# Fitting a helical minibinder to a fungal glutathione peroxidase

A proline ring, exposed aromatics and a small alanine give a binder nonpolar surface to cover, but at this site they lie among lysine, serine and amide side chains that are comfortable in water. The chemical problem was to cover the former without stranding the latter. The target was a glutathione peroxidase from Agaricomycetes, and the binder was an 81-residue miniprotein.

Target sequence: MAAKDLVESAIQENKVTVFSKSFCPYCKAAKSLFATNFPDVKLTVYELDQRDDGGDIQSYLAEKTGQRTVPNIFINQKHIGGNDSVQALHKKGELATLVA

Starting binder: SKISREEAERYIEIVRRLQDNPDIRRGTVKILEKIKNGEEYSDNDKIILIEAFKYLLKKKGKKLSEEEKELIRKIIRVLSQ

Predicted structure:
Amino acid sequence: MAAKDLVESAIQENKVTVFSKSFCPYCKAAKSLFATNFPDVKLTVYELDQRDDGGDIQSYLAEKTGQRTVPNIFINQKHIGGNDSVQALHKKGELATLVA
Amino acid sequence: SKISREEAERYIEIVRRLQDNPDIRRGTVKILEKIKNGEEYSDNDKIILIEAFKYLLKKKGKKLSEEEKELIRKIIRVLSQ
């Protein structure tokens, strides 16, 4: 329940939420995409490797979304997916529309 | 400066030896195979490789020879251009 409450509140309260691990190259690539192309868009980032409840959060995300991997990205309360998902949306111009 | 086929094979060997995360290892090797074969690779691919090799320098430095460290610094420099 605590991990569920944290995840659901983060998704509800923030336009862009990224569940991440600080050492993960794919997480860094996703963050770089947003920083470079949408510098005015606030990213709310949870570094699961730096939290005591990180494993519980990751388990809840897998239950909620079917995705066990990081980055695990939500925009406007919708599950977007990982780095490949946001890269693909950006290439098509659709990420700009989502974060507008 | 391009990365030679021989250098790409060296990078793949380093990643297979030292990258403990199987998803990162597999993804990184896949990009290095593109480089080895002269295939095109994206800006996203470059960032993934740069960050993966920075991680190896930071966390696995004791398991890298000085020659390997210089080789790793080279790919980071080349991909950052």

Nothing was measured in a lab: every structure was predicted, and every effect was judged from a computed assessment of the interface.

The binder's third helix initially made most of the contacts. Its Asn44 hydrogen-bonded to the target's Asn83 and Gln87, Ile47 lay against Ala29, Ile48 against Tyr26 and Tyr55 against Phe23. Binder Glu51 touched the target's Pro25 and formed a salt bridge with Lys28, while Ile24, from the binder's second helix, also met Pro25. Each variant was built on and compared with the baseline, the best design up to that point.

## The middle of the third helix

With I48V/E51R, predicted binding was much weaker. The model could no longer place the binder reliably, so the new contacts were unknown. Valine shortened the side chain that had rested on the target's Tyr26, and arginine put a positive charge where glutamate had paired with the target's Lys28. Either could have been costly, and this variant could not separate them.

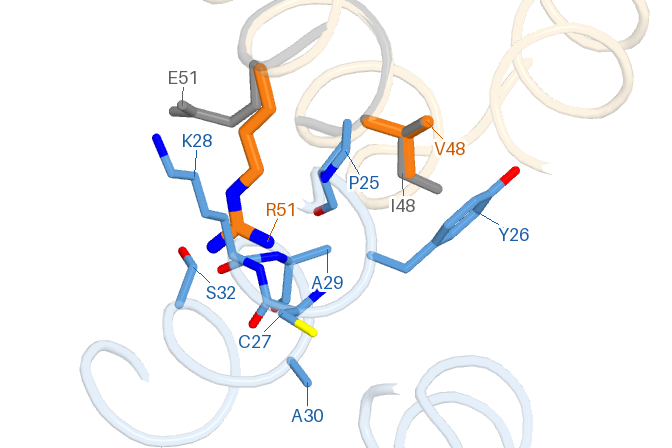
I48V/E51R laid onto the earlier pose near Pro25, Tyr26 and Lys28, with old side chains in gray, new ones in orange and target residues in blue. Only one of the repeated predictions is pictured each time, with dashes for its possible hydrogen bonds; a bond that most other predictions lack is treated as absent in the text.

I48Y also scored far below the baseline and gave no dependable binding geometry. Two tyrosines can stack, but only with enough room and a suitable angle. The space that isoleucine occupied beside the target's Tyr26 may not have accommodated a rigid ring with a polar tip.

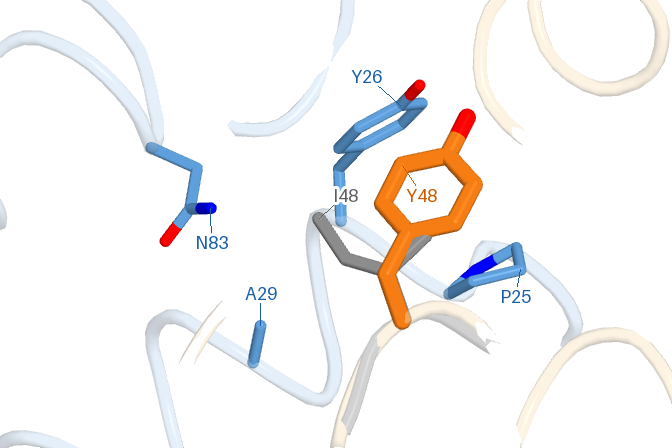
I48Y overlaid on the earlier pose, with the target's Pro25, Tyr26, Ala29 and Asn83.

I48M was expected to hurt binding badly, and again the binder's placement was uncertain. Methionine is nonpolar and close to isoleucine in volume, but it is unbranched and more flexible. Together with the tyrosine result, this suggested that the contact with the target's Tyr26 depended on isoleucine's compact shape as well as its hydrophobicity.

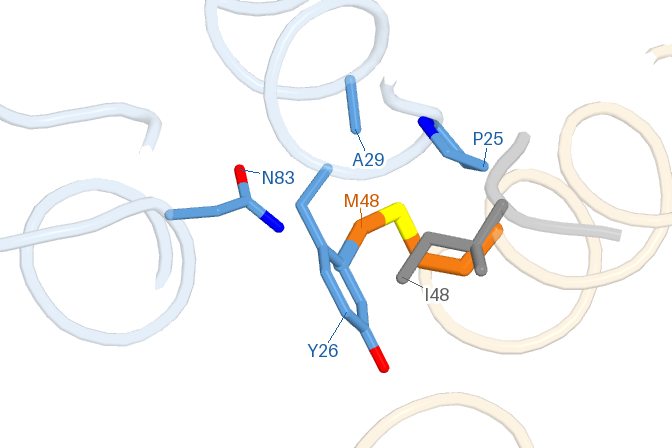
I48M beside the target's Pro25, Tyr26, Ala29 and Asn83.

I47L made predicted binding far weaker. Binder Ile47 had rested on the target's Ala29, whereas leucine kept no consistent contact with the target. The two are isomers that branch at different carbons, and moving the branch apparently took the side chain off the small surface that alanine offers.

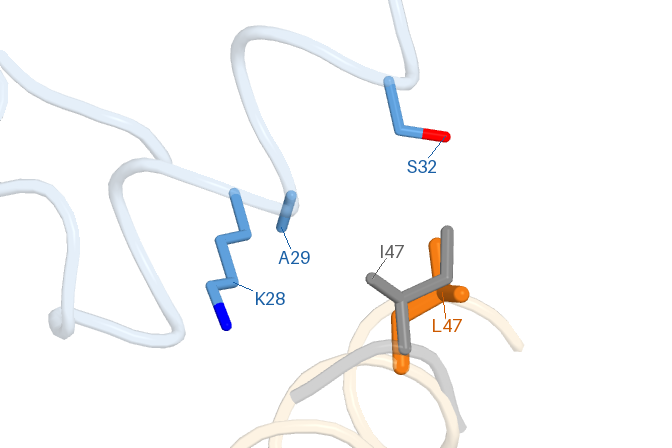
I47L facing the target's Lys28, Ala29 and Ser32.

A52Q scored far below the baseline. The binder's Ala52 had only grazed the target's Pro25, yet with glutamine there the complex had no trustworthy arrangement. That faint contact did not explain so large an effect. One possibility was that the amide entered a sheltered space without finding hydrogen-bond partners.

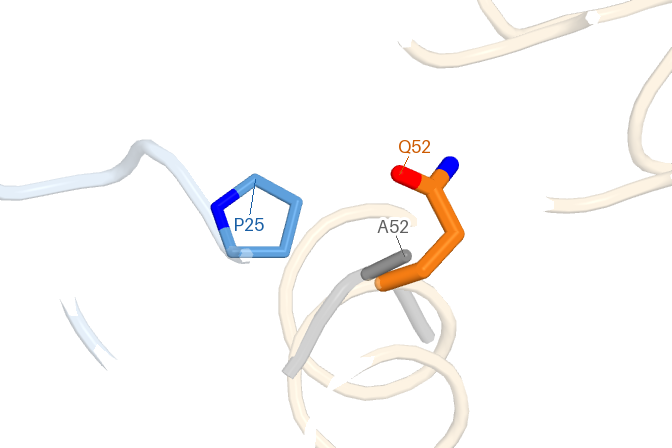
A52Q near the target's Pro25.

## The polar contacts and the second helix

For N44K, predicted binding was much weaker, and the model settled on no clear docking. The binder's Asn44 had hydrogen-bonded to the target's Asn83 and Gln87 and had also lain against the latter. Lysine is longer, is charged and cannot accept hydrogen bonds, so it may have fitted poorly where a short neutral residue had sat.

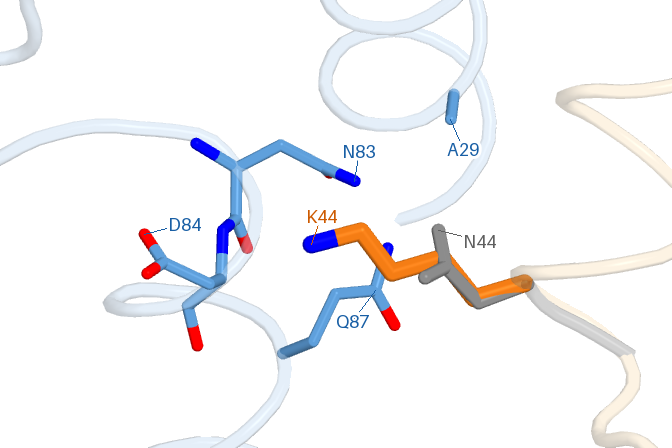
N44K superimposed on the earlier pose near the target's Asn83, Asp84 and Gln87.

E51D was expected to hurt greatly, and it too left the binding mode unresolved. Aspartate preserved the negative charge that had faced the target's Lys28 but was one methylene shorter. The lost reach toward Pro25 and Lys28 could have mattered, as could aspartate's lower preference for helices.

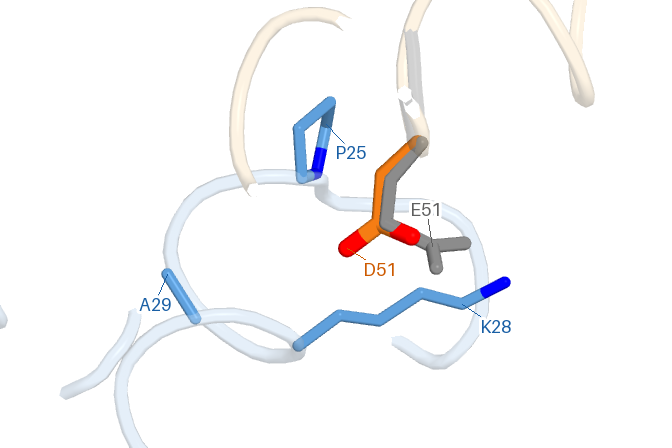
E51D placed on the earlier pose, with the target's Pro25, Lys28 and Ala29.

The pair I24L/N44H scored far below the baseline. It reshaped the second-helix residue that had touched the target's Pro25 and put a ring in place of the amide facing Asn83 and Gln87. With no credible complex to inspect and neither edit tried alone, the loss could not be assigned to one of them.

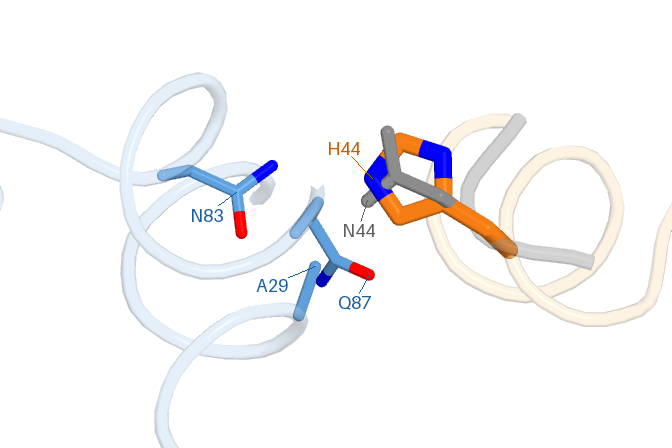
N44H near the target's Ala29, Asn83 and Gln87.

E51H left predicted binding about the same. Histidine still lay against the target's Pro25 and Lys28, although the salt bridge was gone. Since aspartate had kept the charge and fared much worse, covering these residues seemed to matter more than pairing with the lysine. The baseline retained Glu51.

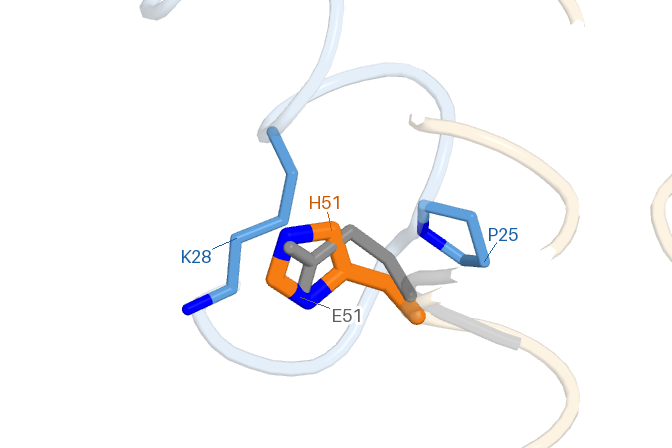
E51H alongside the target's Pro25 and Lys28.

## Around the target's Pro25 and Ala29

With I47F, predicted binding was stronger. Where isoleucine had touched only the target's Ala29, phenylalanine spread across Lys28, Ala29 and Ser32. A broad, flat ring plausibly suited this stretch of helix, covering the alanine methyl and the hydrocarbon part of the lysine. Elsewhere, binder Ile24 gained contact with the target's Phe23 and Cys24, and binder Asp23 formed a salt bridge with the target's Arg68, so some benefit may have come from a shift in how the binder sat. This variant became the baseline.

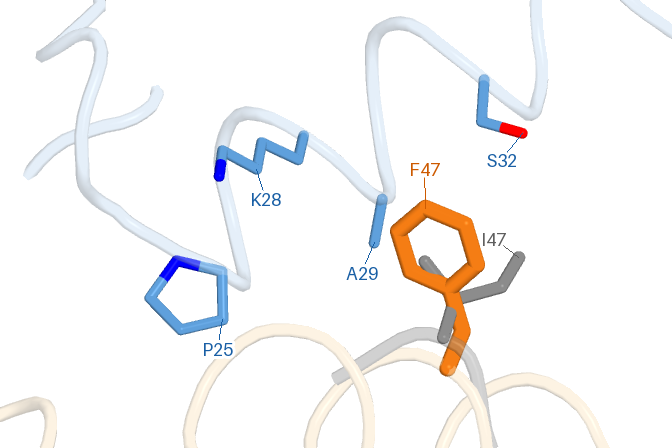
I47F with the target's Pro25, Lys28, Ala29 and Ser32.

A52L scored above the new baseline and was carried forward with Phe47. Like alanine, leucine only brushed the target's Pro25, so direct contacts did not explain the gain. It may have improved packing within the binder. The contrast with glutamine suggested that this position had room for a larger side chain if it was nonpolar.

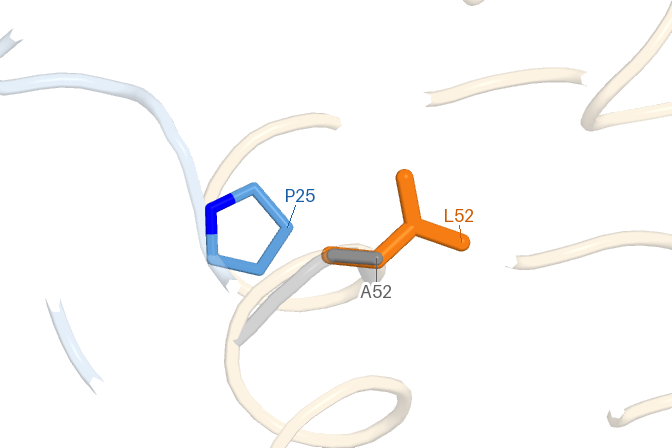
A52L near the target's Pro25.

F47Q/I48Y was expected to hurt severely, and no reliable complex emerged. It removed both the ring that covered the target's Lys28, Ala29 and Ser32 and the isoleucine that by then touched Pro25 as well as Tyr26. I48Y alone had already caused a large drop in the starting design, so this variant said little about glutamine itself.

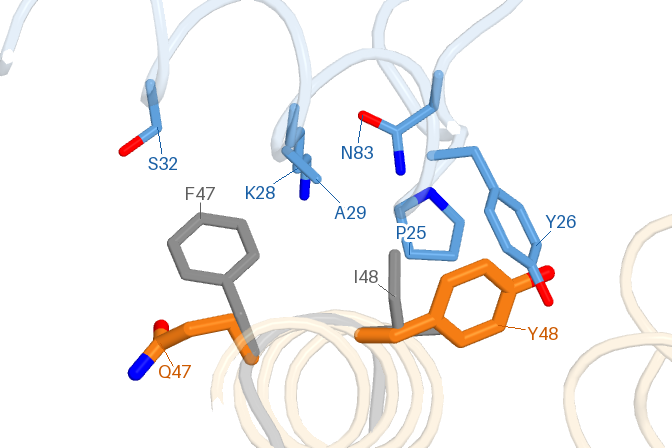
F47Q/I48Y laid onto the earlier pose, with the target's Pro25, Tyr26, Lys28, Ala29 and Ser32.

## Across the site, from the target's Gln87 to Phe23

N21Q/N44V made predicted binding stronger. In a binder loop, Asn21 had made no lasting target contact, while the longer glutamine reached the target's Phe23. At the other end of the interface, valine gave up the hydrogen bonds to the target's Asn83 and Gln87 but stayed against Gln87. Those bonds were therefore dispensable in this combination, perhaps because exposed amides can bond to water instead. Neither edit was isolated, so the gain belonged to the pair, and both joined the baseline.

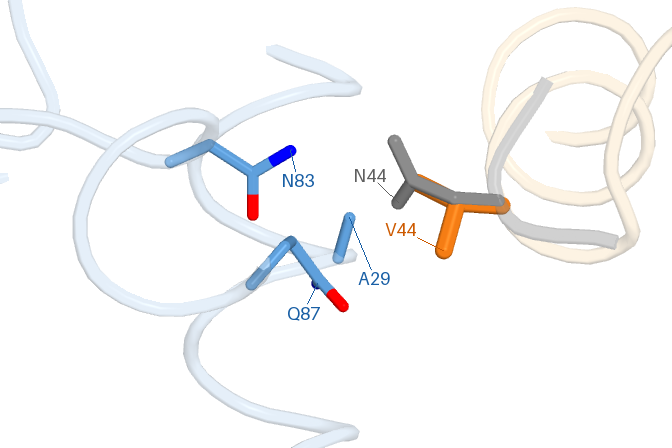
N44V near the target's Ala29, Asn83 and Gln87.

F47N scored far below that baseline. Asparagine held no persistent contact with the target, where phenylalanine had covered Lys28, Ala29 and Ser32. A short polar amide probably could neither span this patch nor replace its nonpolar packing.

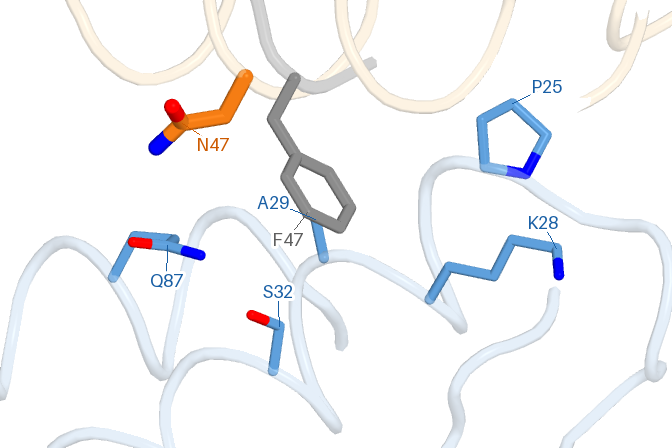
F47N with the target's Lys28, Ala29 and Ser32 among the surrounding residues.

Y55W was expected to make little difference. Tryptophan lay against the target's Phe23 just as tyrosine had. The position evidently accepted another large aromatic, but the extra ring area reached no new partner, and Tyr55 stayed in the baseline.

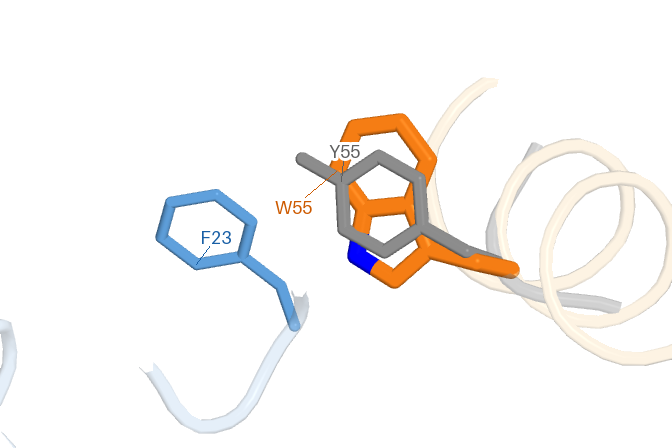
Y55W beside the target's Phe23.

With F47S, predicted binding was far weaker. Serine made only a glancing contact with the target's Ala29 and none with Lys28 or Ser32. The salt bridge between binder Glu51 and the target's Lys28 also disappeared, which hinted that the phenylalanine ring had helped hold the lysine or the neighboring binder helix in place.

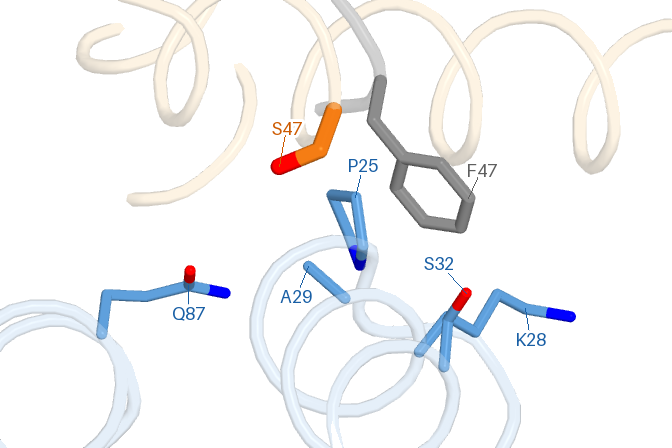
F47S opposite the target's Lys28, Ala29 and Ser32.

E51D/Y55F scored far below the baseline. Aspartate kept the contacts with the target's Pro25 and Lys28, including the salt bridge, while phenylalanine lost the regular contact that tyrosine had made with Phe23. It would be tempting to blame the missing hydroxyl, but E51D alone had been very costly earlier and Y55F was never tried separately. An intact salt bridge was not enough to preserve the predicted binding.

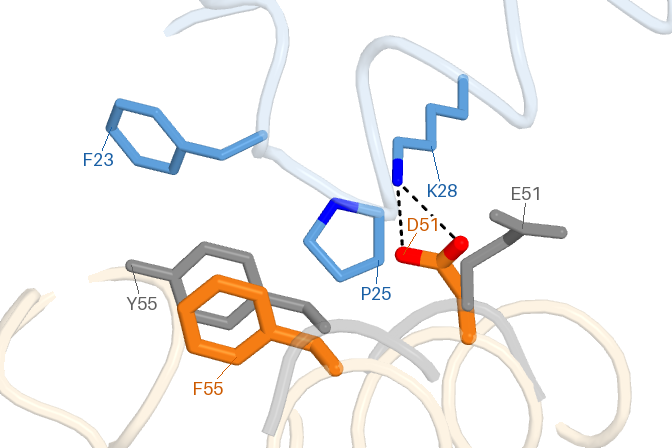
E51D/Y55F with the target's Phe23, Pro25 and Lys28.

## What the target asks of a binder

The best design carried N21Q/N44V/I47F/A52L. It scored far above the starting binder, and its interface was predicted with confidence.

Final binder: SKISREEAERYIEIVRRLQDQPDIRRGTVKILEKIKNGEEYSDVDKFILIELFKYLLKKKGKKLSEEEKELIRKIIRVLSQ

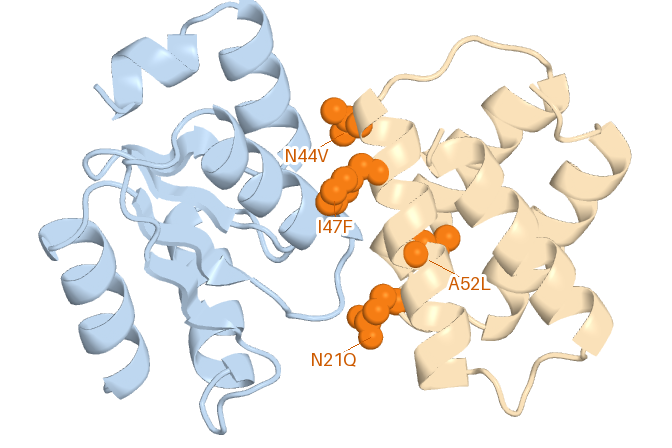
The whole final complex, with the target in pale blue, the binder in pale orange and the side chains changed from the start as orange spheres.

The predictions favored closely fitted, largely nonpolar coverage of the target from Phe23 to Ser32. Binder position 47 did best with a phenylalanine across the target's Lys28, Ala29 and Ser32, and position 48 with isoleucine on Pro25 and Tyr26. Position 51 took glutamate or histidine against Pro25 and Lys28, with reach apparently counting for more than charge. Leucine was preferred at 52 despite hardly meeting the target.

Around that center, the target's Phe23 accepted tyrosine or tryptophan at binder position 55. Binder Gln21 on Phe23 and the small, neutral Val44 on Gln87 were favored as a pair. From the second helix, Ile24 covered the target's Phe23, Cys24 and Pro25, and Thr28 rested on Tyr26 with a hydrogen bond involving the backbone, though neither position was varied alone.

The predictions argued against leucine or short polar residues at binder position 47, methionine or tyrosine at 48, aspartate at 51, glutamine at 52 and lysine at 44. Several of those edits look conservative on paper, but at this site the modelled binding appeared to depend on each side chain's length and branching as well as its chemical class.